Scientist: The target is the beta-lactamase hydrolase-like protein phosphatase-like domain-containing protein from Alphaproteobacteria.

Target sequence: MSIRQLTPEFFVAGQITPEDVPALKEHGFASLICNRPDGEEPGQPTVAEVTKAAEEIGLELVFIPVDHSSDLHEAATRTADALKHLPSPVLAYCRSGARSTTLFQAAQSIQT

Starting nanobody: QVQLVESGGGMVQPGGSLRLSCAASGFLFRYYYMSWVRRAPGKGPEWVSYISPIGDEIDYADSVKGRFTISRDNAKNTLYLQMNSLKPEDTALYYCARSLEGLGLSDLDIWGQGTQVTVSS

The structures and the changes in binding discussed here are all predictions, not measurements.

The first mutant is Arg30Leu+Asp56Gln, numbering straight along each chain. The nanobody's Arg30, in CDR1, only grazes target His73, while Asp56, in CDR2, hydrogen-bonds to target Gln105. What happens?

Colleague: The pair is predicted to destabilize the complex greatly. No reliable binding pose emerges, so there are no new contacts to explain the loss, and neither mutation can be singled out. The starting nanobody remains the template, the design we build on.

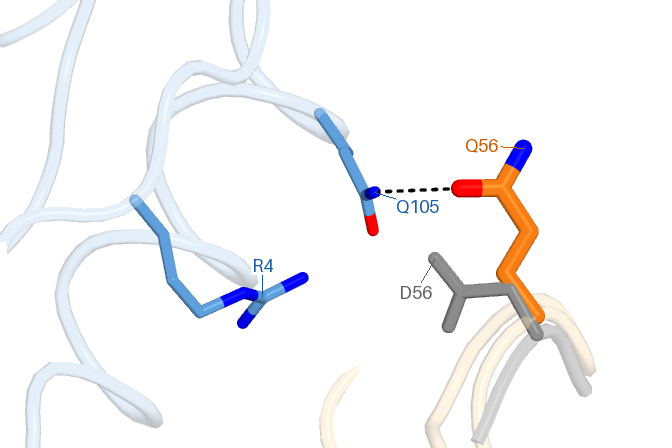
Asp56Gln is shown with the old side chain in gray, the new one in orange, and target Arg4 and Gln105 in blue. The close-ups each come from a single predicted structure, whose polar contacts are dashed; the description keeps to bonds found in a majority of the models.

Scientist: Tyr33 in CDR1 rests against Ala98, on a target helix. What does Tyr33Leu do?

Colleague: It is predicted to destabilize the complex severely, leaving the nanobody's placement uncertain. Leucine is hydrophobic, but it probably cannot cover the small alanine and its surroundings as a broad, flat ring does.

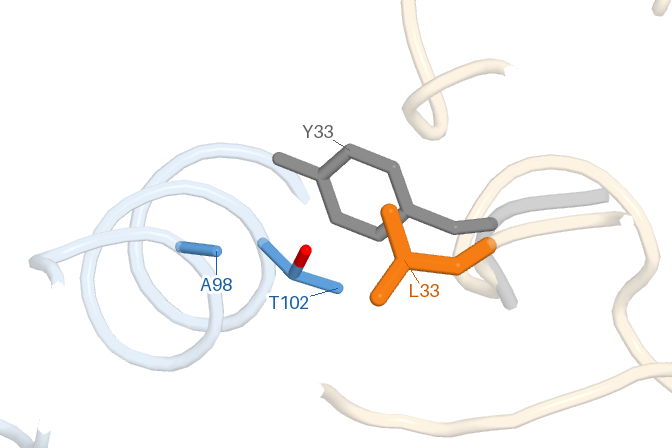
Tyr33Leu is shown with target Ala98 and Thr102.

Scientist: Take Asp56Glu+Glu101Leu. Asp56 bonds to target Gln105. Glu101, in CDR3, lies against target Arg95, Ser96, Ala98 and Arg99, hydrogen-bonding to the backbone of the first two and to the serine side chain, and forming a salt bridge with Arg99.

Colleague: A large destabilization is predicted, with no dependable pose. I suspect Glu101Leu, since leucine can neither accept those hydrogen bonds nor pair with arginine, but the longer side chain at binder position 56 may also contribute.

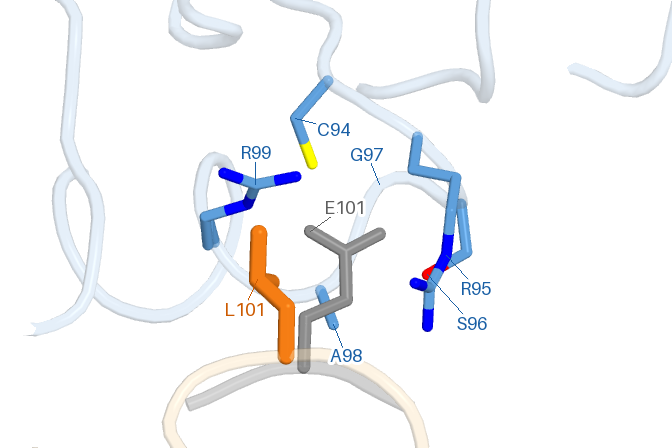
Glu101Leu is overlaid on the template's pose, beside the target stretch from Cys94 to Arg99.

Scientist: How about Tyr31Thr+Leu100Asp? Tyr31 in CDR1 contacts the target's helical Leu72, Thr102 and Ala106, and Leu100 in CDR3 sits against its Asp67, His68, Leu72 and Arg99.

Colleague: Together they are predicted to destabilize the complex strongly, and the new contacts cannot be assigned. Threonine lacks the ring's reach, while aspartate would replace a nonpolar contact with a negative charge near target Asp67. Either could be responsible.

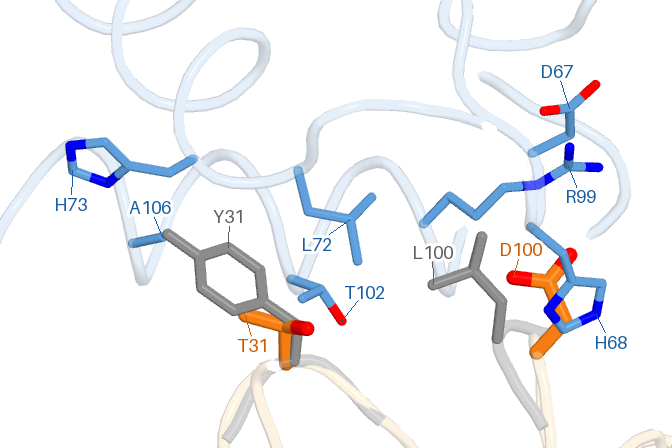
Tyr31Thr+Leu100Asp is overlaid on the template's pose, with target residues including Asp67, His68, Leu72, Arg99 and Thr102.

Scientist: And Tyr31His alone, changing the ring that meets target Leu72, Thr102 and Ala106?

Colleague: That is predicted to destabilize the complex greatly too, with no clear docking arrangement. Histidine is smaller and more polar, so this largely nonpolar patch seems to need more than just any aromatic ring.

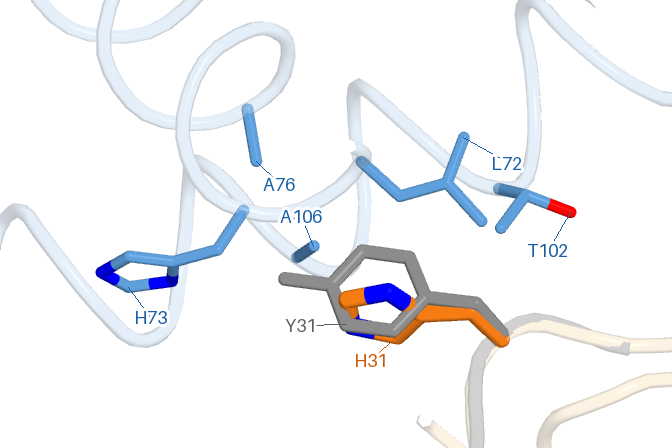
Tyr31His is overlaid on the template's pose, with target Leu72, His73, Ala76, Thr102 and Ala106.

Scientist: Asp109 in CDR3 touches His68, in a target loop, and hydrogen-bonds to it. What comes of Asp109Leu?

Colleague: The prediction is a destabilized complex, though less drastically than with the earlier mutants. The pose is uncertain, but leucine plausibly makes a poorer neighbor for the histidine than a small, polar carboxylate does.

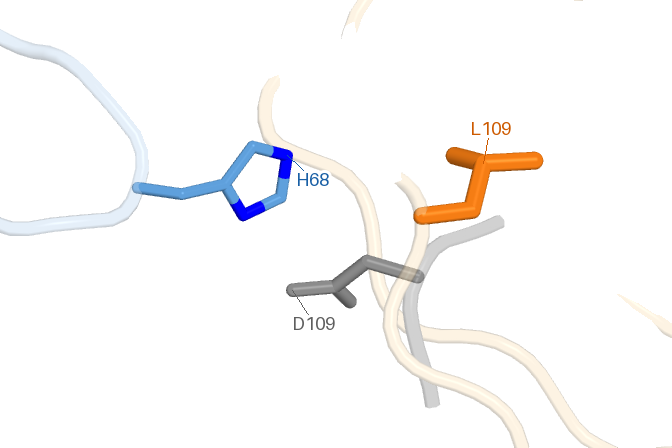
Asp109Leu is shown beside target His68.

Scientist: Tyr33Ser+Asp56Gln changes the ring on target Ala98 and the hydrogen-bond partner of target Gln105. How does it fare?

Colleague: It is predicted to destabilize the complex sharply, and no trustworthy pose remains. Losing the ring would fit the Tyr33Leu result, as serine offers even less surface, although the share due to Asp56Gln is unknown.

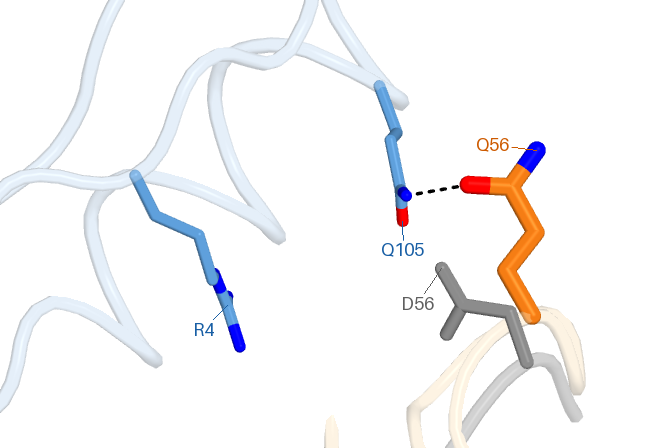
Asp56Gln is shown with target Arg4 and Gln105.

Scientist: What about Asp56Asn by itself, at that same hydrogen bond to target Gln105?

Colleague: The predicted stability is essentially unchanged, so the template stays. Asn56 only brushes Gln105, and the nanobody's Leu28 gains a contact with target His73. Apparently neither the charge nor the hydrogen bond is indispensable, though the new contact may compensate.

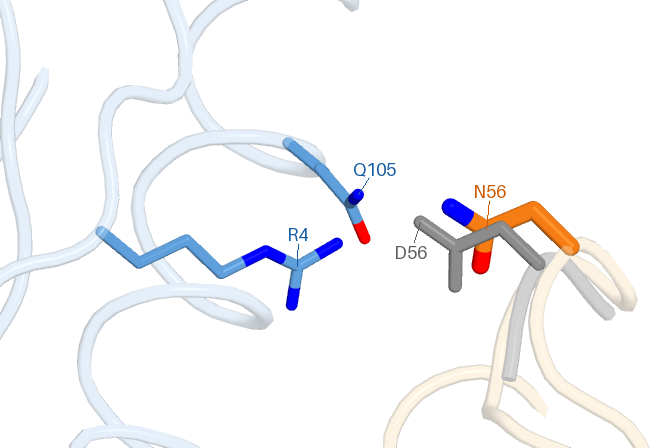
Asp56Asn is shown with target Arg4 and Gln105.

Scientist: Gly102 in CDR3 makes only glancing contact with target Arg95. What does Gly102Ala give?

Colleague: This mutation is predicted to stabilize the complex, and the mutant becomes the template. Ala102 has no lasting contact with the target, but binder Tyr31 now reaches target His73, and binder Leu103 meets target Ser96. Meanwhile, binder Leu100 leaves target Leu72, and Glu101 loses its close packing against target Ala98 and Arg99. Alanine restricts the backbone more than glycine does, so it may help indirectly by favoring a useful loop shape.

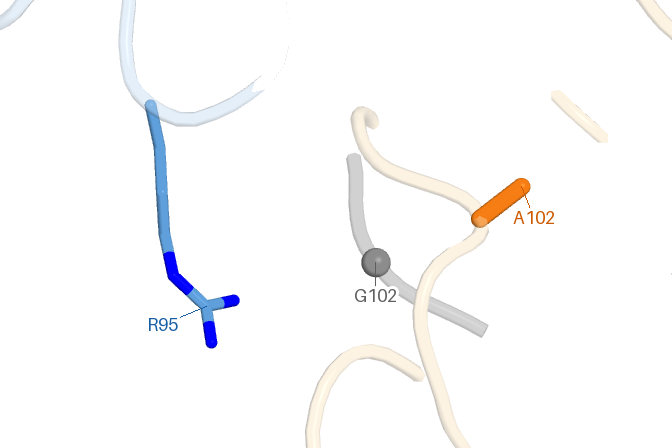
Gly102Ala is shown near target Arg95.

Scientist: On that template, consider Tyr32Leu+Leu100Gly. Tyr32 in CDR1 leans on target Leu72, and Leu100 still contacts target Asp67, His68 and Arg99.

Colleague: The complex is predicted to be greatly destabilized, with no well-defined pose. Both mutations remove packing surface, and glycine may also loosen CDR3, but their effects cannot be separated.

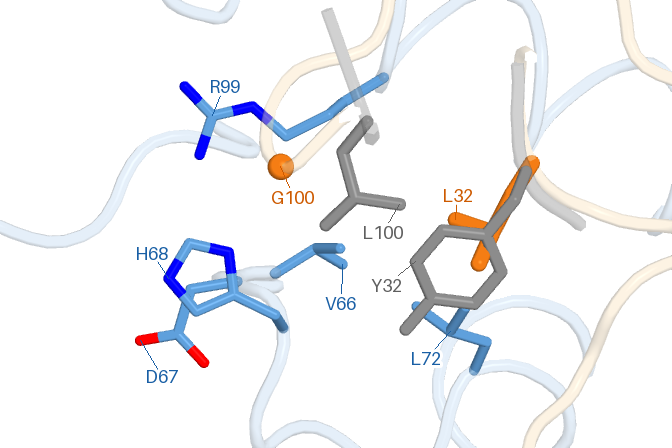
Tyr32Leu+Leu100Gly is overlaid on the template's pose, with target Val66, Asp67, His68, Leu72 and Arg99.

Scientist: And Tyr32Val+Leu103Asn? Tyr32 has that contact with target Leu72, and Leu103 in CDR3 lies against target Ser96.

Colleague: This pair is also predicted to destabilize the complex heavily, and the nanobody cannot be placed with confidence. Valine may be too short to reach Leu72, though exchanging the nonpolar Leu103 for a polar amide could matter as well.

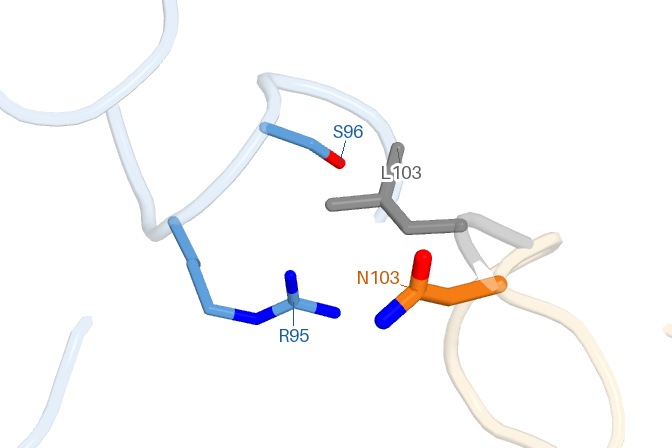
Leu103Asn is shown with target Arg95 and Ser96.

Scientist: Returning to the CDR2 aspartate that bonds to target Gln105, what does Asp56Pro do?

Colleague: It is predicted to destabilize the complex. Pro56 makes no persistent target contact, although binder Glu101 regains its packing against target Arg99. Asparagine gave up the same hydrogen bond without a penalty, so the likelier problem is that proline's rigid ring and missing backbone NH disturb CDR2.

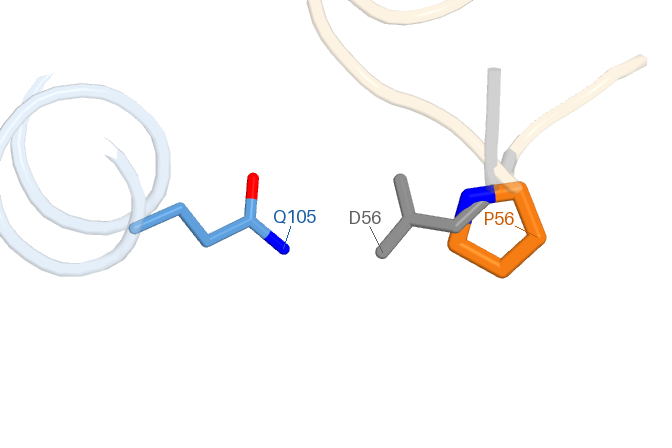
Asp56Pro is shown beside target Gln105.

Scientist: Next is Arg30Gly+Leu103Tyr. Arg30 hardly reaches target His73, while Leu103 rests on target Ser96.

Colleague: The combination is predicted to stabilize the complex, and both mutations join Gly102Ala in the template. Gly30 has no regular contact with the target, and Tyr103 merely skims target Arg95. The contacts do not explain the gain, and neither mutation can take the credit alone.

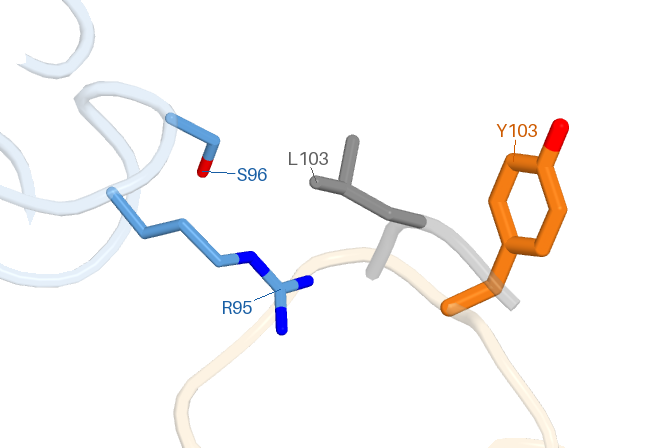
Leu103Tyr is shown with target Arg95 and Ser96.

Scientist: What happens with Tyr32Trp, where the tyrosine sits against target Leu72?

Colleague: Stabilization of the complex is predicted, so Trp32 is carried forward. It keeps the Leu72 contact and adds one with target His68, while binder Asp109 loses its hydrogen bond to that histidine. The larger ring probably helps by spanning the target's helix and neighboring loop. The result also suggests that Asp109Leu cost something beyond a hydrogen bond.

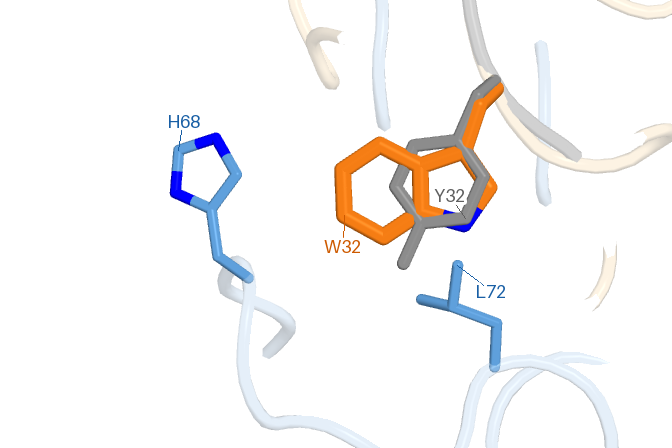
Tyr32Trp is shown with target His68 and Leu72.

Scientist: The nanobody's Arg98, at the base of CDR3, has only a faint contact with target His68. What about Arg98Thr?

Colleague: It is predicted to destabilize the complex severely, with no credible pose. So light a contact does not account for that. Arginine here often supports CDR3 in antibodies, and a short, branched threonine may fail to hold the loop in shape.

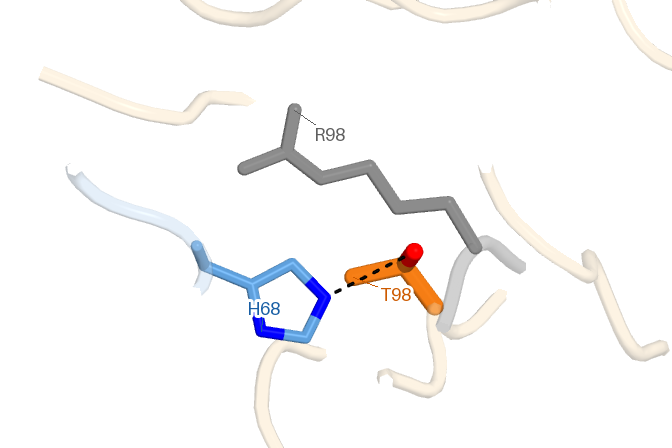
Arg98Thr is shown near target His68.

Scientist: Leu100Phe puts an aromatic ring where leucine meets target Asp67, His68 and Arg99. How does that turn out?

Colleague: Strong destabilization is the prediction, and the binding geometry is unresolved. The rigid ring may not fit the space that leucine fills. A need for leucine's size and shape would also fit the aspartate and glycine mutants, though each carries a second mutation.

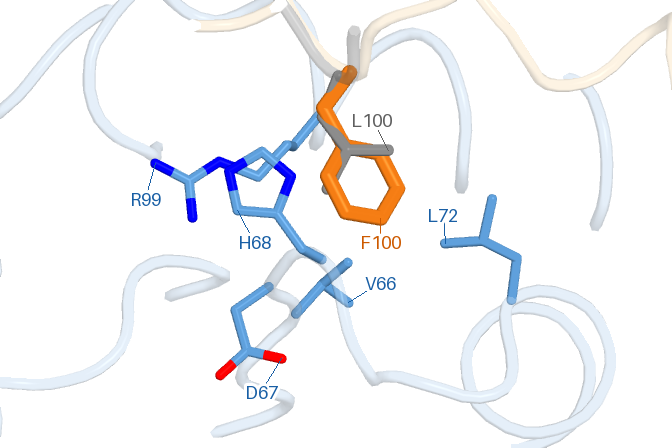
Leu100Phe is overlaid on the template's pose, with target Val66, Asp67, His68, Leu72 and Arg99.

Scientist: Pro53 in CDR2 lies against the target's helical Thr102. What is the effect of Pro53Tyr?

Colleague: It is predicted to destabilize the complex greatly, without a reliable pose, so the template is unchanged. Tyrosine may crowd the helix, and removing proline may also relax the CDR2 turn.

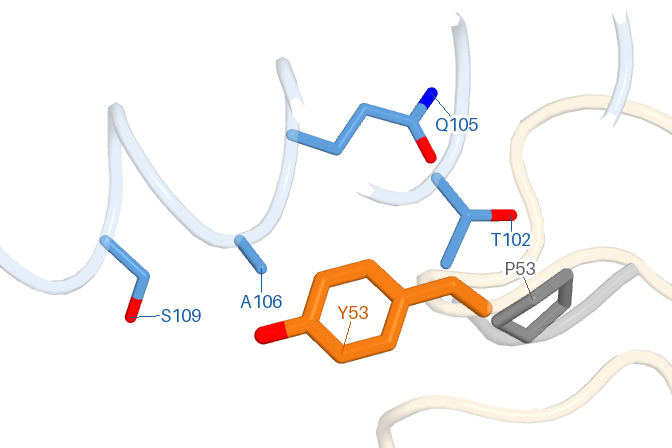
Pro53Tyr is shown with target Thr102, Gln105, Ala106 and Ser109.

Scientist: Which design comes out best overall?

Colleague: The one carrying Arg30Gly+Tyr32Trp+Gly102Ala+Leu103Tyr. It is predicted to form a much more stable complex than the starting nanobody, and its interface is modelled with confidence.

Final sequence: QVQLVESGGGMVQPGGSLRLSCAASGFLFGYWYMSWVRRAPGKGPEWVSYISPIGDEIDYADSVKGRFTISRDNAKNTLYLQMNSLKPEDTALYYCARSLEAYGLSDLDIWGQGTQVTVSS

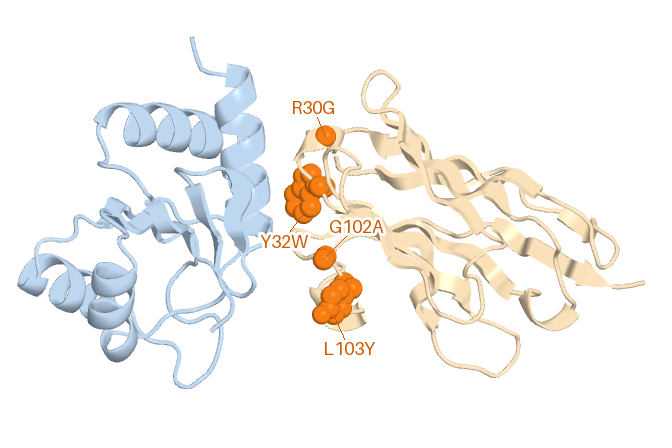
The whole final complex is shown with the target in pale blue, the nanobody in pale orange, and the side chains that differ from the start as orange spheres.

Scientist: So what does this target want from a binder?

Colleague: The predictions favor large aromatic side chains in CDR1. In the final design, Tyr31 covers target Leu72, His73 and Ala106 and hydrogen-bonds to His73, Trp32 spans target His68 and Leu72, and Tyr33 covers target Ala98. In CDR2, the compact Pro53 meets target Thr102, Ile54 and Asp56 engage target Gln105, and Glu57 pairs with target Arg4, although Ile54 and Glu57 are untested by mutation.

In CDR3, they favor leucine at position 100, against target Asp67, His68 and Arg99, with acidic residues nearby. Glu101 hydrogen-bonds to target Ser96 and forms a salt bridge with target Arg99, the untested Asp107 pairs with target Arg95, and Asp109 rests on target His68. Residues with little direct contact count too, so the predictions support keeping the nanobody's Arg98 and Ala102, and Gly30 and Tyr103 as a pair.

They argue against shrinking the CDR1 rings, putting bulky rings at binder positions 53 or 100, and replacing Asp109 or, less certainly, Glu101 with leucine. At binder position 56, they tolerate asparagine but disfavor proline.